# Tuning a minibinder against cytochrome c

The target is a cytochrome c from Pseudomonadota, a member of a family of heme-bearing electron carriers. The sequence shown may be one domain of the protein.

Target sequence: MQASLRISVVFCALAAAQIASAQDRSSIGAGAEVYQTHCAACHGERLVNTGSTFDLRRLRADERPRFDKATKEGKGQMPAWGGVLSAEEFDQLWAYVRSKADD

Starting binder, 90 residues: MSAEERRKQEKALLTVKVLEKWAARLAREAARSPLGREVREVLRELRELRRRAEAGELPSEEILRRERELFAEAFRLFVRYERLEEAANR

Predicted starting complex, target first:
Amino acid sequence: MQASLRISVVFCALAAAQIASAQDRSSIGAGAEVYQTHCAACHGERLVNTGSTFDLRRLRADERPRFDKATKEGKGQMPAWGGVLSAEEFDQLWAYVRSKADD
Amino acid sequence: MSAEERRKQEKALLTVKVLEKWAARLAREAARSPLGREVREVLRELRELRRRAEAGELPSEEILRRERELFAEAFRLFVRYERLEEAANR
């Protein structure tokens, strides 16, 4: 009985980890699409910086509020995307940026 | 036309409107620059794209493709404009 219980707990944990990993990859993929449509023209294809704008790969993991403010409200010459992108799309965009981050 | 395609068209139209507002600001800032005519041409094309999108003349993929081309052009002009302003201020 104890071996059966421990096997079941491990199986549930593995299944949850696989689902979370697939959701992360799905979010990164969706974020790449959002990025290509709205960001890549200025910030560079696949986040490869062109030297004319802030290099998004330098954003640290704890800088989500800075990212949110700049993208939703605009900053300097960057358009405000808060009226176009959904909360889910901002999450997806952040996941994509984090997938390529320097840190 | 499907409900999904209609939703995609509406979102693409919102994107064009954001870019049009942005390009209109750049056109005002660059009005006296040698680049002013080129910026105004991009703005005219964004306005025509908006008109056609509002009229339902374009599938969502075409709206998105065209707006990305115009956005990239406007950004290239902005970078050139910024460099001209920096040189003038030296």
């Amino acid at each position: 009985m104890q071996a059966s219980l421990r096997i079941s707990v491990v199986f549930c944990a593995l299944a949850a980890a696989q689902i979370a990993s697939a959701q992360d990859r799905s979010s990164i993929g969706a974020g790449a699409e959002v990025y290509q449509t709205h960001c890549a023209a200025c910030h560079g294809e696949r986040l490869v910086n062109t030297g004319s704008t802030f290099d998004l790969r330098r954003l640290r993991a704890d800088e989500r509020p800075r990212f949110d403010k700049a993208t939703k409200e605009g900053k300097g010459q960057m358009p405000a995307w808060g009226g176009v992108l959904s909360a889910e799309e901002f999450d997806q965009l952040w996941a994509y940026v984090r997938s390529k981050a320097d840190d | 036309m499907s409900a999904e395609e209609r939703r995609k068209q509406e979102k693409a139209l919102l994107t064009v409107k954001v870019l049009e507002k942005w390009a209109a600001r750049l056109a005002r800032e660059a009005a006296r620059s040698p680049l002013g005519r080129e910026v105004r041409e991009v703005l005219r094309e964004l306005r025509e794209l908006r008109r056609r999108a509002e009229a339902g003349e374009l599938p969502s993929e075409e709206i998105l493709r065209r707006e990305r081309e115009l956005f990239a052009e406007a950004f290239r002009l902005f970078v050139r404009y910024e460099r001209l302003e920096e040189a003038a201020n030296r």

The target's site combines helical residues (Q36, T37, H38, A41, C42, E89) with loop residues (S52, T53 and much of the stretch from G76 to L85). The binder meets it with helices 1 and 3.

All structures and binding effects here come from computation, not measurement. Each step mutates the parent sequence, the best binder so far, and is compared with it.

## Helices 1 and 3 against the target

Problem 1. In binder helix 3, F71 rests on target A41, C42, P79 and W81, while A72 grazes target A41. Does F71->L + A72->G weaken or strengthen binding?

Solution. Neither; predicted binding is steady, and the parent sequence stays. L71 keeps only target A41, which G72 still grazes. The contacts do not explain why this loss of packing costs so little.

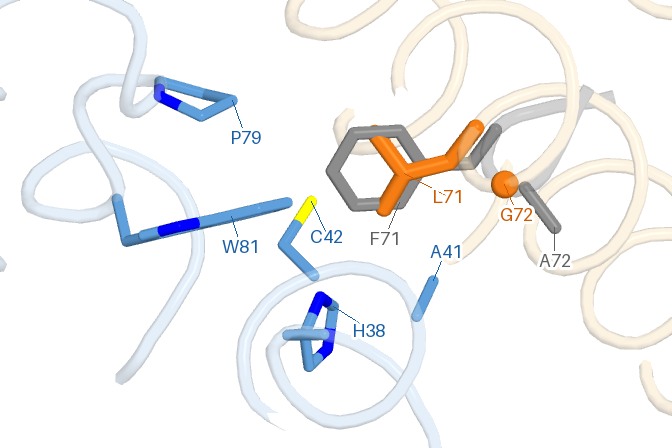
F71->L + A72->G near target A41, C42, P79 and W81, with old side chains gray, new ones orange and target residues blue. These views use one predicted model apiece and draw its polar contacts as dashes; only those that persist from model to model count as bonds in the text.

Problem 2. In binder helix 1, K11 lies against target V84 and forms a salt bridge with target E89, while R25 hydrogen-bonds to the backbone of target G76. Does K11->R + R25->H make the association less stable?

Solution. Yes, it is predicted to be less stable, and the pair is dropped. R11 keeps the salt bridge but leaves target V84. H25 has no lasting contact, perhaps because histidine is too short. Either loss could be responsible.

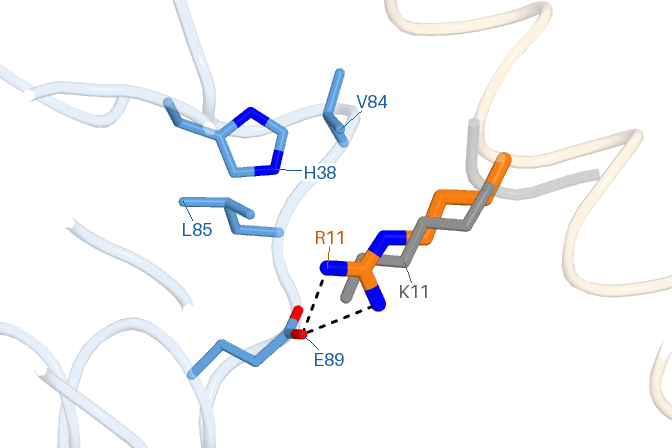
K11->R near target H38, V84, L85 and E89.

Problem 3. F78, in binder helix 3, leans on target Q77. Would the F78->L variant be a stronger or a weaker candidate for binding?

Solution. Stronger, by prediction, and it becomes the parent sequence. L78 still leans on target Q77, so the ring is dispensable. A smaller, more flexible hydrophobic side chain may settle more easily against this glutamine.

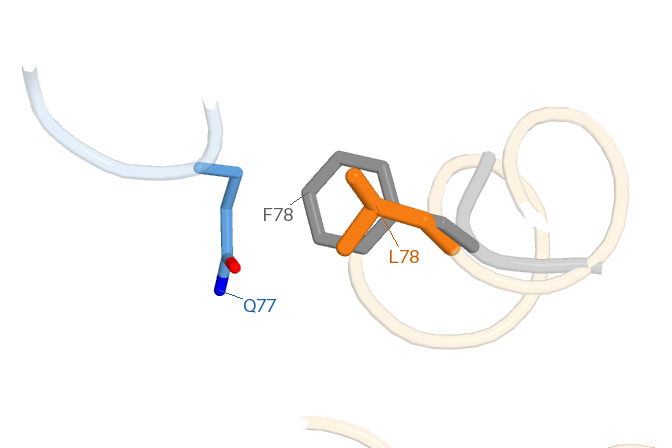
F78->L beside target Q77.

## The aromatic contacts and their neighbors

Problem 4. In binder helix 3, F75 covers target C42, S52 and T53, and E82 brushes target Q77. Does F75->H + E82->A weaken or strengthen binding?

Solution. It weakens predicted binding and is discarded. H75 sits on target A41 and C42, away from S52 and T53, and A82 loses touch with the target. A hydrogen bond from binder R25 to target Q77 also goes. The smaller, more polar ring may cover this patch poorly, though its effect is not isolated.

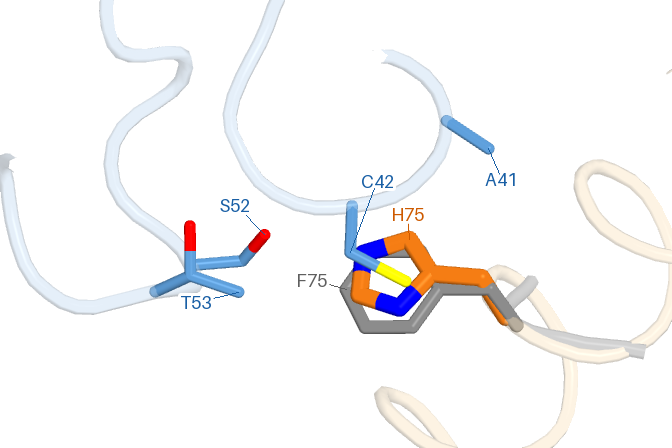
F75->H near target A41, C42, S52 and T53.

Problem 5. W22, in binder helix 1, hydrogen-bonds to the backbone of target Q77 and rests on target P79. Does W22->Q make the association less stable?

Solution. Yes, much less stable in the model, so the parent sequence stands. Yet Q22 hydrogen-bonds to the backbone of target G76 and Q77 and lies against Q77 and P79. Elsewhere, binder T15 trades its hydrogen bond to target H38 for packing, and binder R25 loses its bond to target Q77. The new polar contacts apparently cannot replace a large hydrophobic ring.

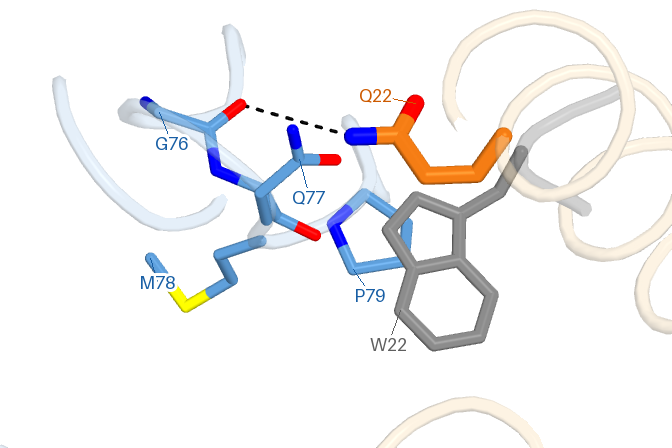
W22->Q near target G76, Q77, M78 and P79.

Problem 6. Binder F71 rests on target A41, C42, P79 and W81, and binder L78 on target Q77. Would the F71->Y + L78->K variant be a stronger or a weaker candidate?

Solution. Far weaker, the prediction says, and it is set aside. Y71 keeps only target C42 and W81, while K78 still meets target Q77. The hydrogen bonds from binder T15 to target H38 and binder R25 to target Q77 disappear. Burying a hydroxyl or a charge may be costly here, but the two cannot be separated.

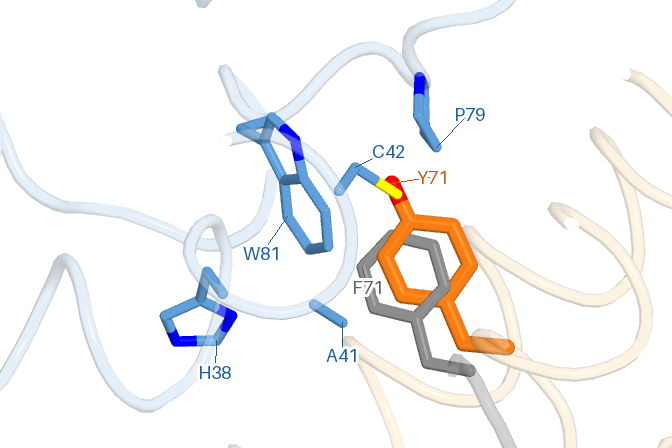
F71->Y near target H38, A41, C42, P79 and W81.

Problem 7. Binder W22 engages target Q77 and P79, and binder F75 covers target C42, S52 and T53. Does W22->Y + F75->R weaken or strengthen binding?

Solution. It greatly weakens predicted binding, and neither mutation is kept. The variant cannot be placed reliably on the target, so its contacts are unknown. Arginine's charge may be hard to accommodate on that uncharged patch, but the tyrosine could also contribute.

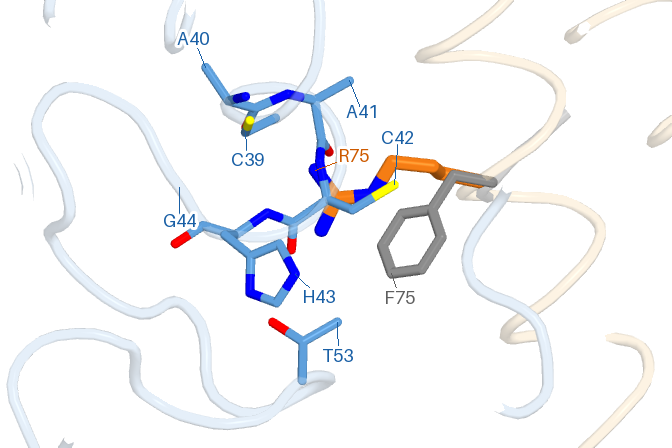
F75->R, with the variant laid onto the parent sequence's pose, near target A41, C42, H43 and T53.

## Around target Q77 and W81

Problem 8. E29, in binder helix 1, hydrogen-bonds to target Q77, which E82 in binder helix 3 just reaches. Does E29->Q + E82->Q make the association less stable?

Solution. No, it is predicted to be more stable, and both mutations enter the parent sequence. Q29 keeps the hydrogen bond and Q82 the light touch, although binder R25 loses its bond to target Q77. Glutamine has nearly glutamate's shape without its charge, so it may shed water more cheaply beside a neutral partner. Neither mutation is tested alone.

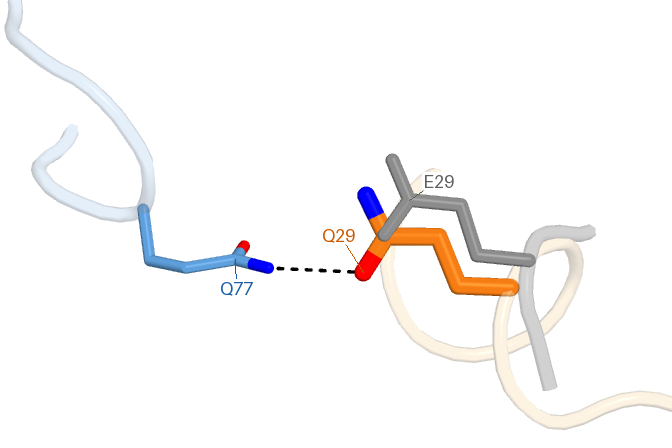
E29->Q beside target Q77.

Problem 9. In binder helix 1, L19 lies against target W81, while W22 bonds to the backbone of target Q77 and rests on P79. Would the L19->I + W22->F variant be a stronger or a weaker candidate?

Solution. Stronger, as modelled, and it becomes the parent sequence. I19 has no lasting contact and F22 only skims target Q77 and P79, but binder V18 now packs against target P79. Smaller or reshaped hydrophobic side chains may let the helix seat differently. The credit belongs to the pair, which shows that tryptophan's hydrogen bond is not essential in the model.

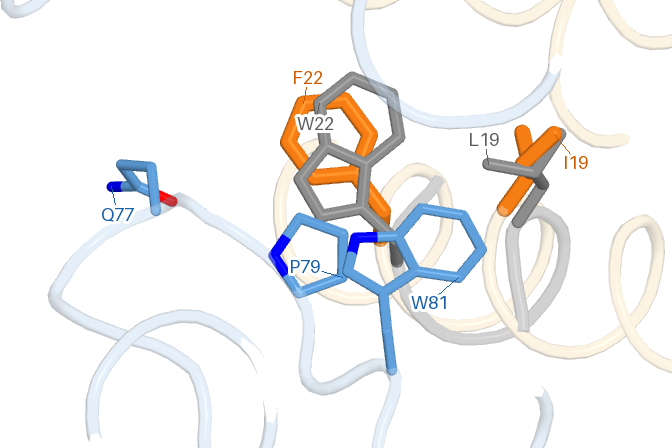
L19->I + W22->F near target Q77, P79 and W81.

## Along the binder's helices and termini

Problem 10. Binder E10 (helix 1) and E61 (helix 3) make no regular contact with the target. Does E10->A + E61->K weaken or strengthen binding?

Solution. Neither; computed binding holds level, and the parent sequence stays. A10 and K61 also miss the target, probably leaving their charge changes too distant to matter.

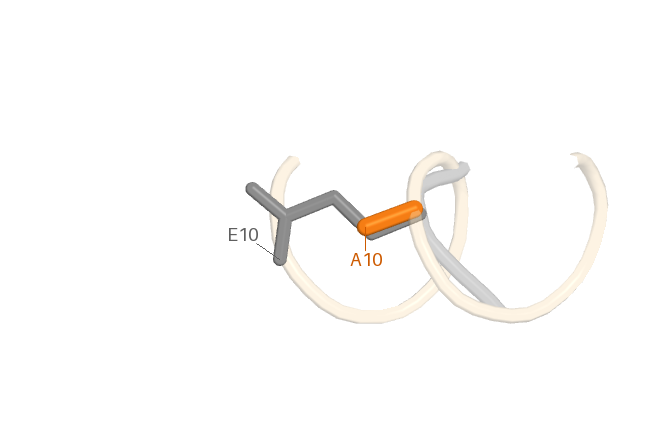
E10->A, with no target residue close enough to draw.

Problem 11. Binder V39 (helix 2) and E61 both lie off the interface. Does V39->A + E61->K make the association less stable?

Solution. No, predicted stability is about the same, and the pair is not kept. Neither new residue reaches the target. Binder F22 settles more firmly on target P79, without an evident benefit.

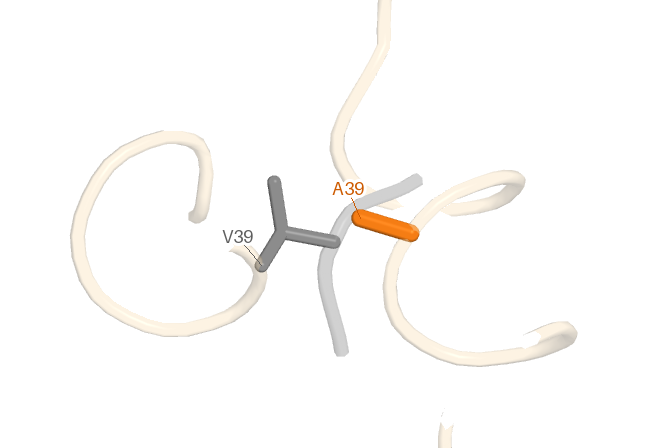
V39->A, with no target residue nearby.

Problem 12. Binder E45 (helix 2) and R76 (helix 3) have no lasting target partner. Would the E45->R + R76->E variant be a stronger or a weaker candidate?

Solution. Neither; it is modelled as equivalent and is not adopted. The opposite charge reversals preserve net charge and create no target contact.

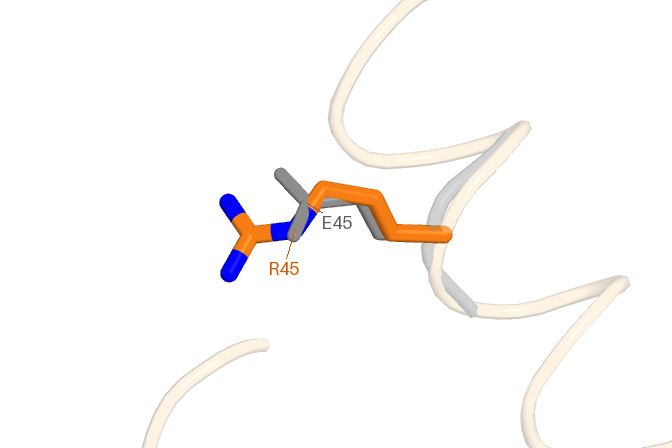
E45->R, with no target residue in view.

Problem 13. Binder M1 (N-terminal loop) and R80 (helix 3) do not engage the target. Does M1->P + R80->E weaken or strengthen binding?

Solution. Neither; predicted binding is steady, so the parent sequence remains. P1 and E80 likewise find no partner, which probably explains the tolerance.

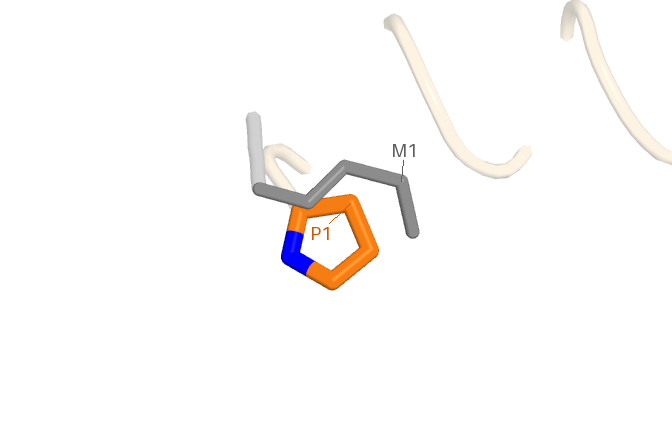
M1->P, with no target residue close enough to draw.

Problem 14. Binder A3 (start of helix 1) and R90 (C-terminal loop) sit clear of the target. Does A3->P + R90->Q make the association less stable?

Solution. No, computed stability is similar, and neither mutation is retained. Both positions stay clear. Proline is often tolerated in a helix's first turn, where its missing backbone NH matters little.

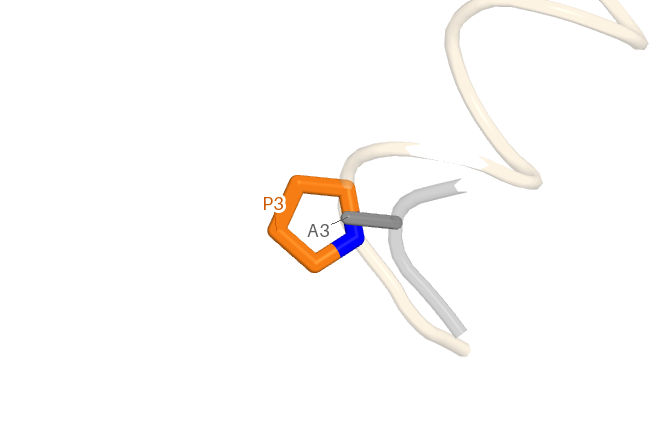
A3->P, with no target residue nearby.

## Helix 3 and the N-terminal end

Problem 15. In binder helix 3, L64 grazes target T37 and L78 leans on target Q77. Would the L64->F + L78->V variant be a stronger or a weaker candidate?

Solution. Weaker, by prediction, and it is dropped. F64 presses on target T37, but V78 hardly reaches target Q77, and binder T15 loses its hydrogen bond to target H38. Valine may be too short, or the added ring may nudge the binder out of position.

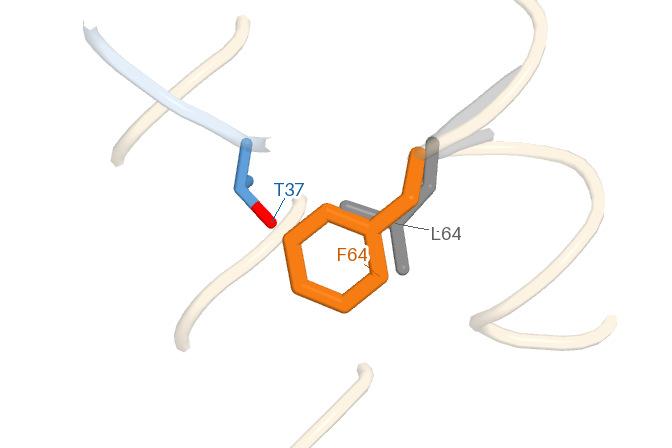
L64->F beside target T37.

Problem 16. Binder R76, in helix 3, has no regular target contact. Does R76->E alone weaken or strengthen binding?

Solution. Neither; modelled binding barely moves, and the parent sequence stays. E76 also has no partner, consistent with step 12.

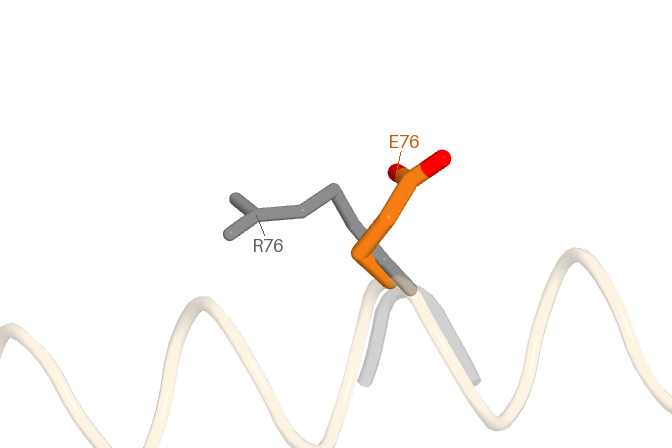
R76->E, with no target residue in view.

Problem 17. Binder A3 lies off the interface in helix 1. Does A3->P alone make the association less stable?

Solution. No, predicted stability is about the same, and it is not kept. P3 remains out of contact, as in step 14.

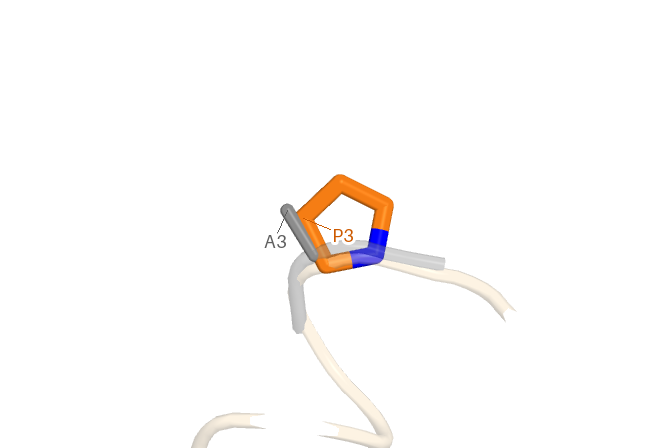
A3->P alone, with no target residue close enough to draw.

Problem 18. Binder M1 has no target partner. Would M1->P alone give a stronger or a weaker candidate?

Solution. Neither; it is predicted to be equivalent and is not adopted. P1 makes no contact either, and a chain end probably accommodates its rigid ring easily.

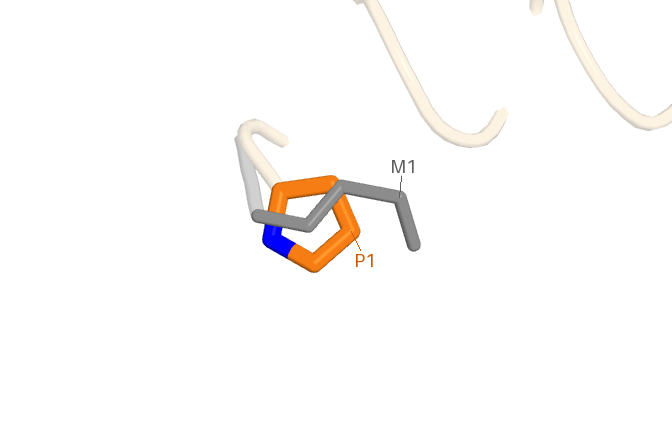
M1->P alone, with no target residue nearby.

Problem 19. Neither binder M1 nor Y81, in binder helix 3, engages the target steadily. Does M1->P + Y81->F weaken or strengthen binding?

Solution. Neither; computed binding is steady, and the parent sequence stands. Both new residues stay off the target, so the lost hydroxyl apparently does no work at the interface.

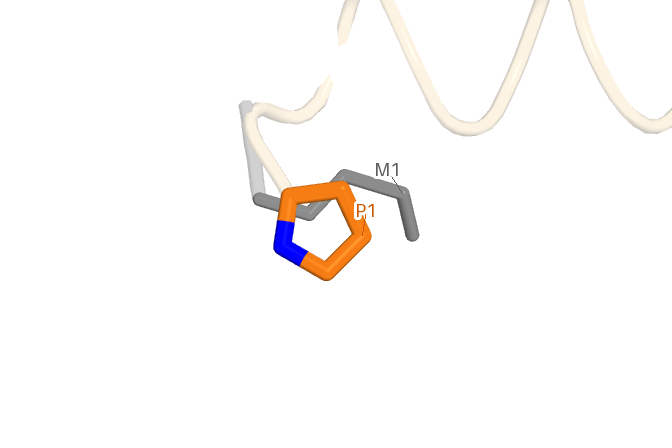
M1->P, with no target residue in view.

## What this target wants from a binder

The best design comes from step 9 and carries L19->I + W22->F + E29->Q + F78->L + E82->Q. Its predicted binding is far better than the starting binder's, and its interface is modelled with confidence.

Final binder: MSAEERRKQEKALLTVKVIEKFAARLARQAARSPLGREVREVLRELRELRRRAEAGELPSEEILRRERELFAEAFRLLVRYQRLEEAANR

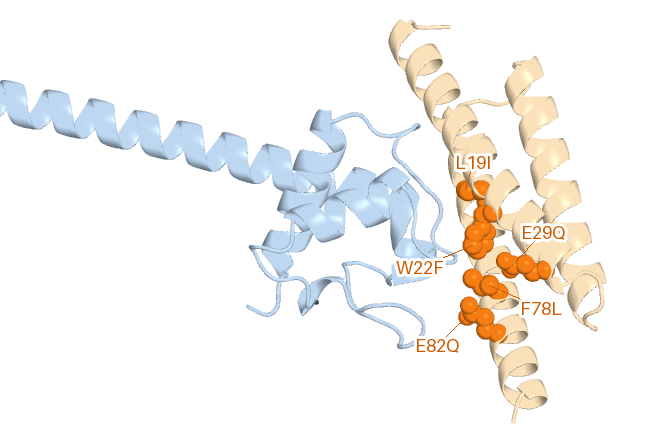
The final complex, with the target pale blue, the binder pale orange and side chains that differ from the start as orange spheres.

The predictions favor a largely hydrophobic center. Binder F71 rests on target C42 and W81, F75 on target C42, S52 and T53, V18 on target P79 and W81, and L14 on target V84. Leucine is tolerated at binder position 71, alongside G72. Binder position 22 appears to want a hydrophobic ring, with phenylalanine favored in combination with I19.

Around target Q77, the predictions favor uncharged binder side chains: leucine at 78, and glutamines at 29 and 82 taken together, with Q29 supplying a hydrogen bond. Polar contacts complete the interface. Binder K11 forms a salt bridge with target E89, T15 hydrogen-bonds to target H38 and packs against H38 and W81, and R68 hydrogen-bonds to target T37 while lying against Q36.

The clearest thing to avoid is glutamine at binder position 22, despite its hydrogen bonds. Polar or charged replacements at binder positions 71, 75 and 78 are also suspect, as are Y22, R11 with H25, and F64 with V78, though all of these are tested only in pairs. The mutations tried solely away from the interface leave predicted binding essentially unchanged.